# Mutations in a minibinder against a Candidatus Cloacimonadota RNA-binding protein

The target is an RNA-binding protein from Candidatus Cloacimonadota.

Target sequence: MRIDILMDKLCIVKHRSIAKKACDKGLVFLNGSEARPSKKVHVGDIIKVTLYGFIIECEITEIPKGNIGKSEVQNYYKLLVKNQTT

Starting binder sequence: SLEEALSKIMSKAISVGSTKFLFELMNVLIDPDPENIKELEEAFEEFLKELSEEEREEMKEHFKEFIEEIKKMS

Backbone model:
């Protein structure tokens, strides 16, 4: 699944266009490499968003097959937020 | 400043593990659209419920400063 679609489906971003904007700004990384919006994501991949010295890290544990309820999205990733200097 | 206010807010949000508020912050930082800011303000009210009363007053000051600075940039 494309990273921009996945981030939208998991409610990491509010709209797919926000994921695209973050990628275009060079803020989004997949497994340590800067990601284009079309980059494919698989189970076990790590998405990082870097902002103002913080890293918002999502390890993807499941790829959604369709629409997901907002109460279910947390089952699809493990969240870690940390200071970029660590 | 924006960075100082954000640092205070982000550190506390990480400490209490407020996932929804962290993502709302991220979305506003990427795209400071008025709708995103409104939803961040709503998420902030829920985030305050996880804090002590003393922490709430300090955090409201930081959040007010953050919102004022974000609106200047949009």
């Amino acid at each position: 699944m494309r990273i921009d679609i996945l981030m939208d489906k998991l409610c990491i971003v509010k709209h797919r266009s926000i994921a695209k904007k973050a990628c275009d700004k060079g803020l989004v990384f997949l497994n340590g490499s800067e990601a284009r919006p079309s980059k494919k994501v698989h189970v076990g991949d790590i998405i990082k968003v870097t902002l103002y010295g913080f890293i918002i890290e999502c390890e993807i544990t499941e790829i959604p097959k369709g629409n997901i309820g907002k109460s279910e999205v947390q089952n699809y990733y493990k969240l870690l937020v940390k200071n970029q200097t660590t | 400043s924006l960075e100082e206010a954000l640092s205070k807010i982000m550190s506390k949000a990480i400490s209490v593990g407020s996932t929804k508020f962290l993502f709302e912050l991220m979305n506003v930082l990427i795209d400071p659209d008025p709708e995103n800011i409104k939803e961040l303000e709503e998420a902030f009210e829920e985030f305050l419920k996880e804090l002590s009363e003393e922490e709430r007053e300090e955090m409201k000051e930081h959040f007010k400063e953050f919102i004022e600075e974000i609106k200047k940039m949009s």

All structures and changes in binding described here are computed predictions, not measurements.

## V28A/E39D

Binder Val28, in helix 2, has no stable target contact, while Glu39, in helix 3, forms a salt bridge with target Lys14. It would seem that V28A/E39D leaves predicted affinity higher than at the start, and this design becomes the running best. Asp39 keeps the bridge with a shorter side chain, and Ala28 gains no contact, so the contacts do not explain the improvement.

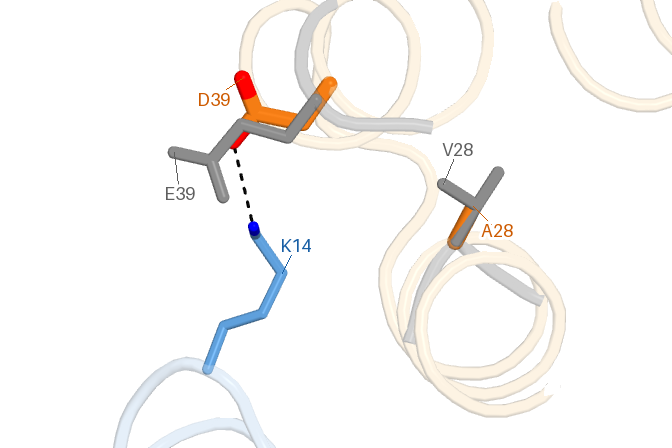
V28A/E39D with target Lys14; old side chains are gray, new ones orange and target residues blue. Only one of the repeated predictions is pictured each time, with dashes for its possible hydrogen bonds; a bond that most other predictions lack is treated as absent in the text.

## L6V/N27D

Binder Leu6, in helix 1, rests against target Tyr52. Binder Asn27, in helix 2, hydrogen-bonds to the target backbone at Ile12 and Lys14. The binder bearing L6V/N27D is predicted to hold less well than the running best. Val6 still meets Tyr52, but Asp27 loses the backbone bonds, plausibly because a carboxylate cannot donate hydrogen bonds as an amide does.

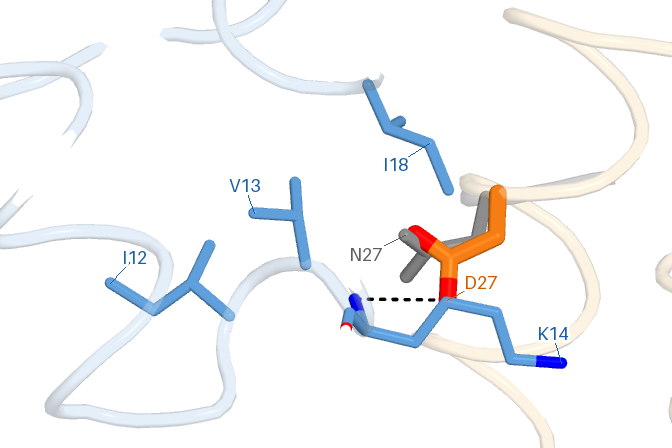
N27D with target Ile12, Val13, Lys14 and Ile18.

## S7H/E54K

Binder Ser7, in helix 1, grazes target Phe54, and binder Glu54, in helix 4, makes no lasting target contact. The computed verdict on S7H/E54K is an equivalent binder, and neither mutation is carried forward. His7 hydrogen-bonds to target Asn83, while Lys54 finds no partner. The new bond may simply replace one to water.

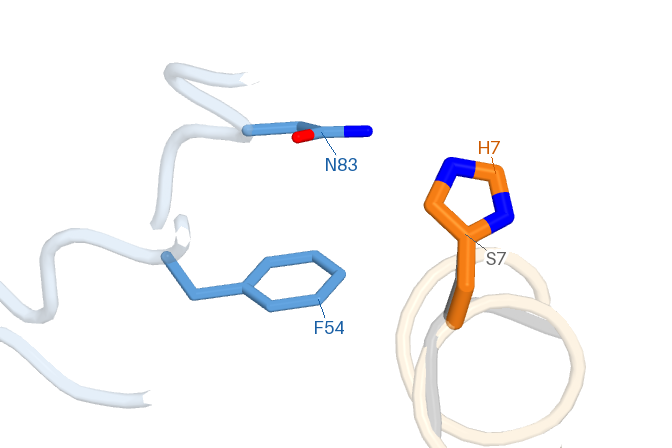
S7H with target Phe54 and Asn83.

## D31S/M73Q

Binder Asp31, in the loop after helix 2, forms a salt bridge with target Lys21, and Met73, in helix 4, brushes target Tyr52. When D31S/M73Q is modeled, the complex is destabilized relative to the running best. Ser31 hydrogen-bonds to Lys21 and Gln73 to Tyr52, but these neutral side chains probably cannot make up for the lost charge pair.

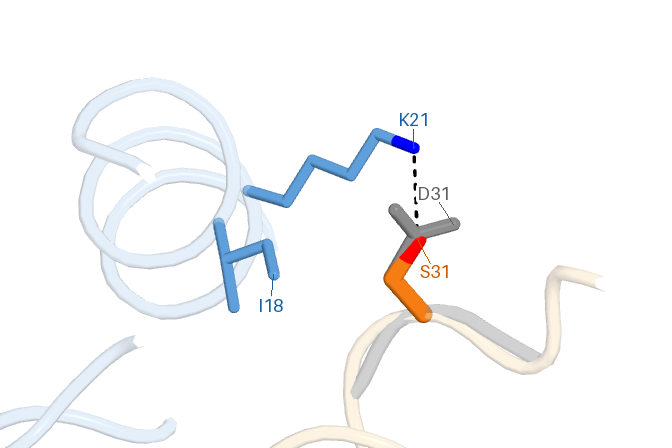
D31S with target Ile18 and Lys21.

## L29V/N36T

Binder Leu29, in helix 2, lies against target Leu51 and Tyr52, and Asn36, in helix 3, against target Lys14. The L29V/N36T design is expected to bind on par with the running best, which stays unchanged. Val29 keeps the same partners, suggesting that a smaller aliphatic group suffices. Thr36 only skims target Lys14 and Ile18, while binder Glu35 gains a hydrogen bond to target His15.

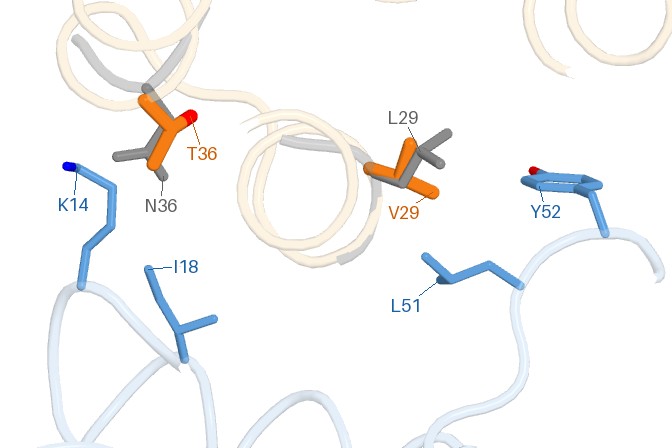
L29V/N36T with target Lys14, Ile18, Leu51 and Tyr52.

## F23V/D39Q

Binder Phe23, in helix 2, sits among target Ile12, Cys58, Tyr77 and Leu79, while Asp39 pairs with target Lys14. F23V/D39Q appears detrimental to predicted binding. Val23 reaches only Ile12, and Gln39 replaces the salt bridge with a hydrogen bond. An underfilled hydrophobic patch and the missing charge could both contribute.

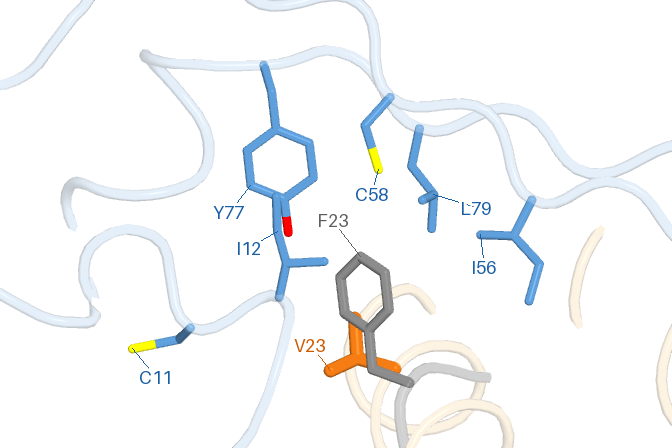
F23V with target Cys11, Ile12, Ile56, Cys58, Tyr77 and Leu79.

## I30S/D39Y

Binder Ile30, at the end of helix 2, contacts target Ile18, Lys21 and Ala22, and its backbone hydrogen-bonds to target Lys25. Binder Asp39 bridges to target Lys14. It would seem that I30S/D39Y leaves predicted affinity far below that of the running best. The binder cannot be placed reliably, so its new contacts are unknown. Removing a hydrophobic anchor and a salt bridge together is a likely cause.

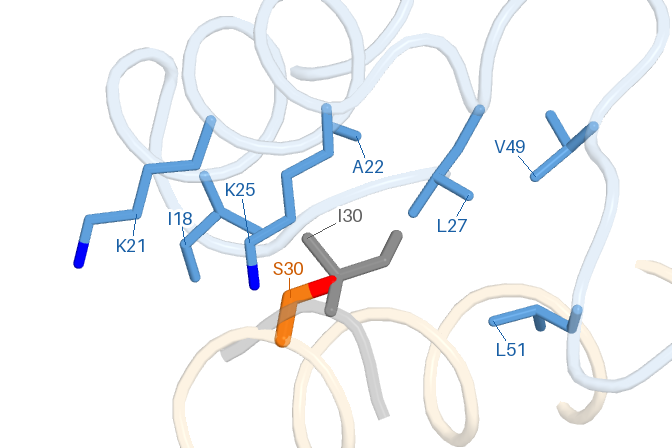
I30S with target Ile18, Lys21, Ala22, Lys25, Leu27, Val49 and Leu51.

## L2F/F23Y

Binder Leu2, in helix 1, touches target Tyr52, and Phe23 covers the target patch around Ile12 and Tyr77. The binder bearing L2F/F23Y is predicted to grip less firmly than the running best. Phe2 stays on Tyr52, but Tyr23 lies along target Ile12, Val13 and Lys14, and binder Asn27 loses its bond to Ile12. The added hydroxyl may suit the largely nonpolar patch poorly, displacing the ring.

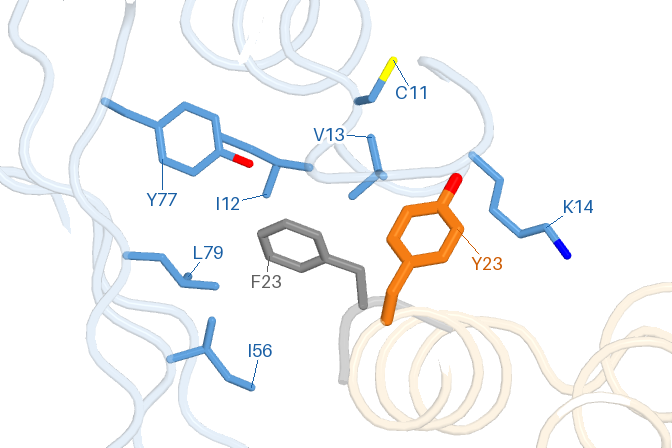
F23Y with target Cys11, Ile12, Val13, Lys14, Ile56, Tyr77 and Leu79.

## L22A/L29F

In helix 2, binder Leu22 lightly touches target Val81, and Leu29 meets target Leu51 and Tyr52. For L22A/L29F, the computed verdict is an impaired binder. Ala22 just reaches target Ile56, and Phe29 keeps leucine's partners. The contacts offer little explanation, although the ring may fit awkwardly or alanine may weaken the binder's own core.

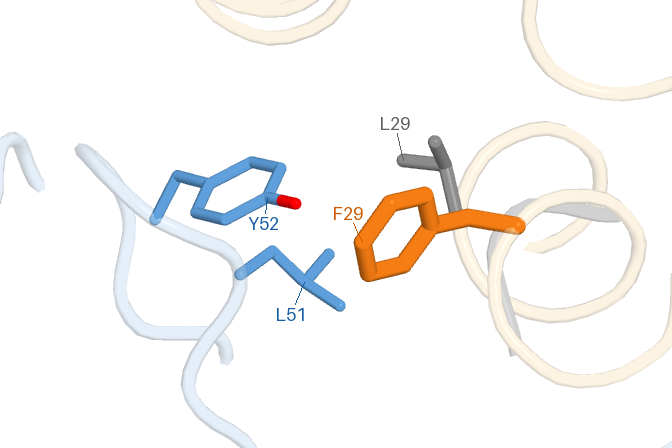
L29F with target Leu51 and Tyr52.

## S7L/I30L

Binder Ser7 sits at the edge of target Phe54, while Ile30 engages target Ile18, Lys21, Ala22 and Lys25. Modeling S7L/I30L gives a less stable complex than the running best. Leu7 settles onto Phe54, and Leu30 touches target Ile18, Ala22 and Leu51, giving up Lys21 and the backbone bond to Lys25. Binder Asn27 and Asp31 also lose some packing, suggesting that isoleucine's shape helps seat this region.

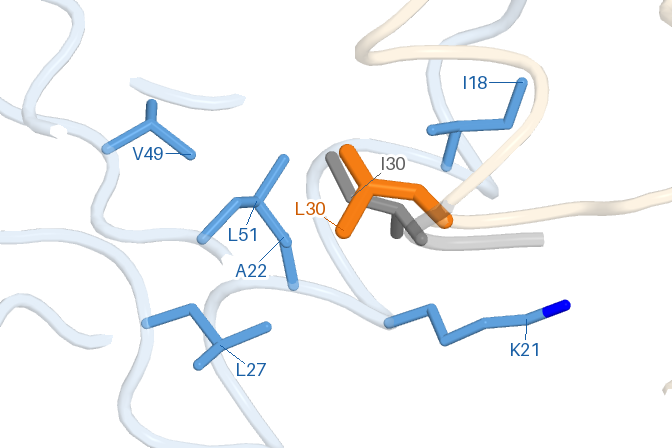
I30L with target Ile18, Lys21, Ala22, Leu27, Val49 and Leu51.

## N27Q/D39Q

Binder Asn27 bonds to the backbone of target Ile12 and Lys14, and Asp39 pairs with that lysine's charge. The N27Q/D39Q design is expected to bind more weakly than the running best. Gln27 keeps the backbone bond to Lys14 but not to Ile12, and Gln39 hydrogen-bonds to Lys14 without a salt bridge. The longer amide at 27, the lost charge at 39, or both may be responsible.

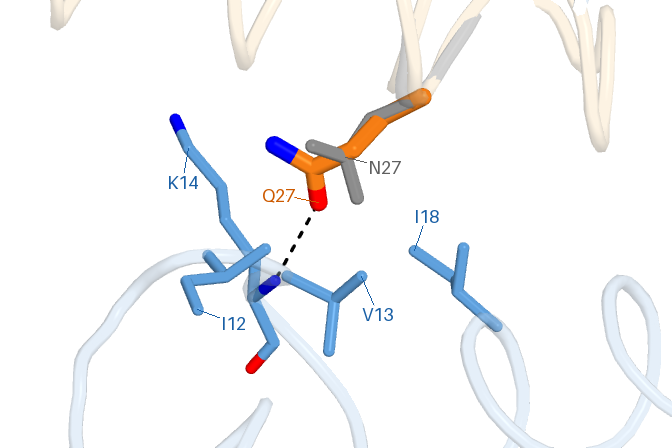
N27Q with target Ile12, Val13, Lys14 and Ile18.

## L22V/L29W

Binder Leu22 makes marginal contact with target Val81, and Leu29 leans on target Leu51 and Tyr52. In the model, L22V/L29W appears harmful to binding. Val22 now rests on target Ile56, and Trp29 retains Leu51 and Tyr52. Aromatic bulk at 29 may be unfavorable, but both designs that introduce it also shrink residue 22, so the effects cannot be separated.

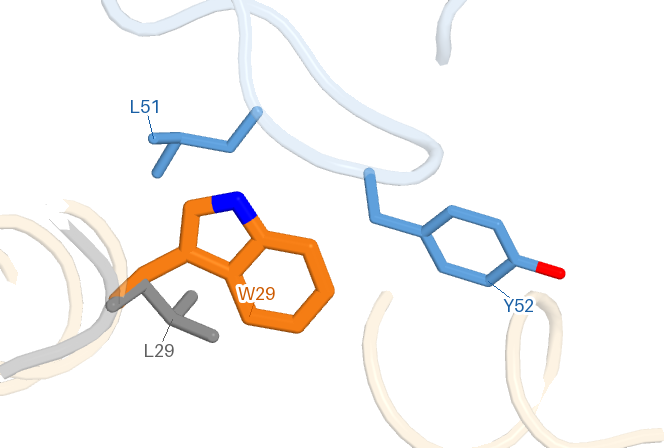
L29W with target Leu51 and Tyr52.

## M26F/I30S

Binder Met26, in helix 2, nestles among target Ile12, Val49, Leu51 and Ile56. A turn away, Ile30 contacts target Ile18, Lys21 and Ala22. M26F/I30S would seem to leave predicted affinity much lower. Ser30 keeps only its backbone bond to target Lys25, and Phe26 trades Ile12 and Ile56 for target Val13, Ala22 and Leu27. Both designs containing I30S suffer large losses, which implicates serine without isolating it.

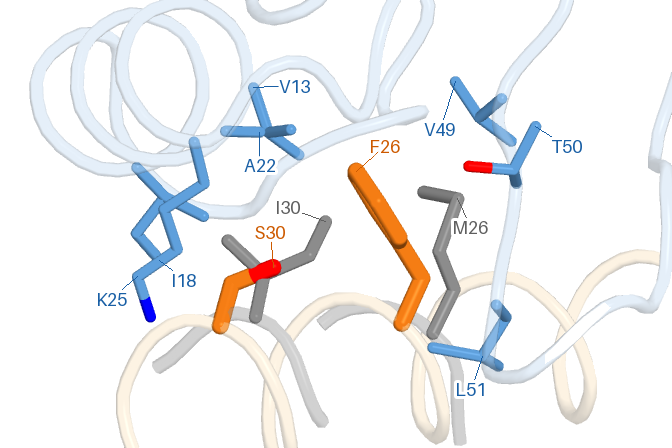
M26F/I30S with target Val13, Ile18, Ala22, Lys25, Val49, Thr50 and Leu51.

## N27A/D31G

Binder Asn27 holds the target backbone at Ile12 and Lys14, and Asp31 pairs with target Lys21. The computed verdict on N27A/D31G is a severely impaired binder. No trustworthy arrangement of the complex emerges. Neither replacement has a polar side chain to supply those interactions, and glycine may also loosen the binder's loop.

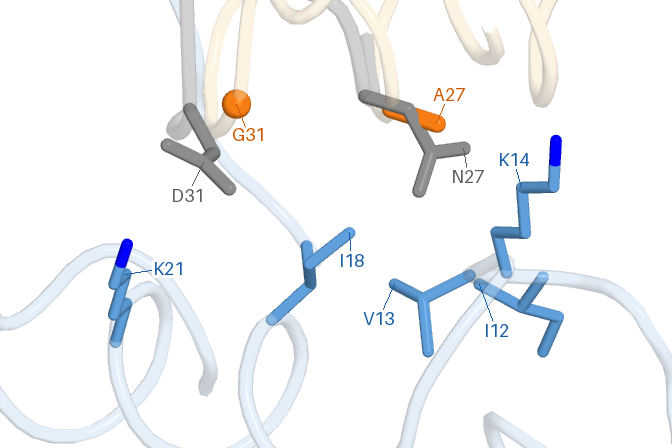
N27A/D31G with target Ile12, Val13, Lys14, Ile18 and Lys21.

## M10A/D31W

Binder Met10, in helix 1, lies on target Phe54, and Asp31 forms its salt bridge with target Lys21. When M10A/D31W is modeled, the complex is destabilized. Ala10 still touches Phe54, although binder Ile14 no longer does, and Trp31 spreads over target Ser17, Ile18 and Lys21. Contacts gained elsewhere, including binder Leu6 and Leu29 on Phe54, apparently do not offset the lost bridge or the smaller residue 10.

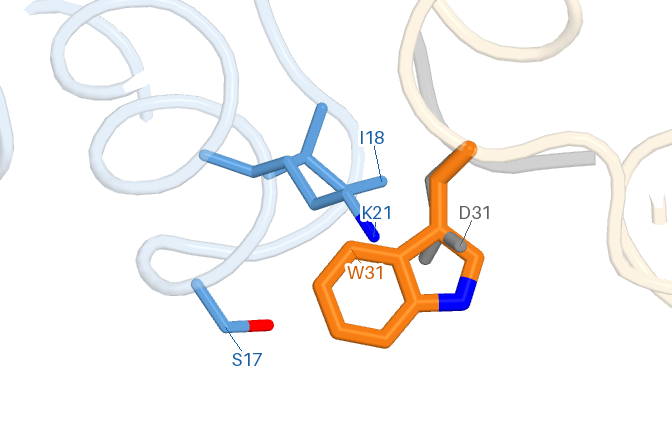
D31W with target Ser17, Ile18 and Lys21.

## S7H/N36T

Binder Ser7 grazes target Phe54, and Asn36 rests against target Lys14. The S7H/N36T design is expected to bind more strongly than the running best, and replaces it. His7 lies against Phe54 and hydrogen-bonds to the backbone of target Tyr52, while Thr36 only brushes target Lys14 and Ile18. Each mutation appeared earlier in a neutral pair, so neither earns sole credit. Histidine's bond to Tyr52 rather than target Asn83 may matter.

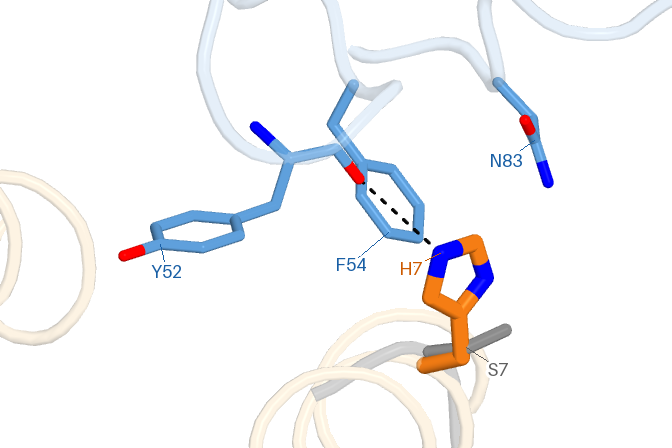
S7H with target Tyr52, Phe54 and Asn83.

## V28A/E39D and S7H/N36T together

The overall best design carries S7H/V28A/N36T/E39D and is predicted to bind better than the starting binder, with a confidently modeled interface.

Final binder sequence: SLEEALHKIMSKAISVGSTKFLFELMNALIDPDPETIKDLEEAFEEFLKELSEEEREEMKEHFKEFIEEIKKMS

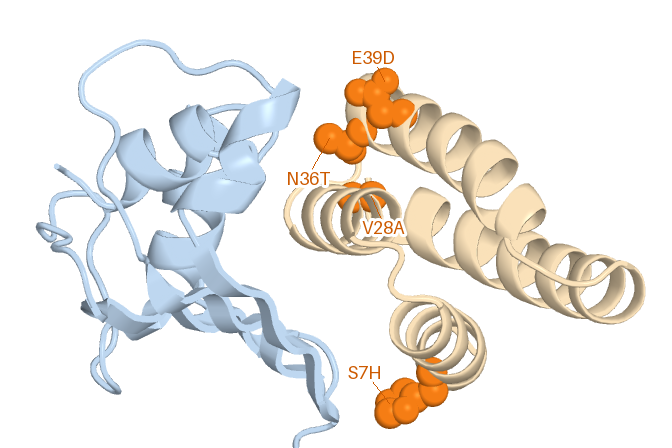
The final complex, with the target pale blue, the binder pale orange and the S7H/V28A/N36T/E39D side chains as orange spheres.

The predictions favor an interface built on binder helix 2, although paired mutations make each positional preference an inference. Phe23, Met26 and Ile30 supply closely fitted hydrophobic side chains, and position 29 accepts leucine or valine. Asn27 provides a short amide for the backbone of the target loop at Ile12 and Lys14.

Around this core, the predictions favor acidic binder residues at 31 and 39, facing target Lys21 and Lys14. Binder helix 1 covers target Tyr52 and Phe54 with nonpolar side chains, joined in the best design by His7, with Thr36 in helix 3.

The changes to avoid are those that accompany predicted losses: valine or tyrosine at 23, replacement of Asn27, loss of either acid, and aromatics at 29 alongside a smaller residue 22. Even leucine is a doubtful substitute for Ile30. The largest losses come with designs containing serine at 30, or with Asn27 and Asp31 removed together.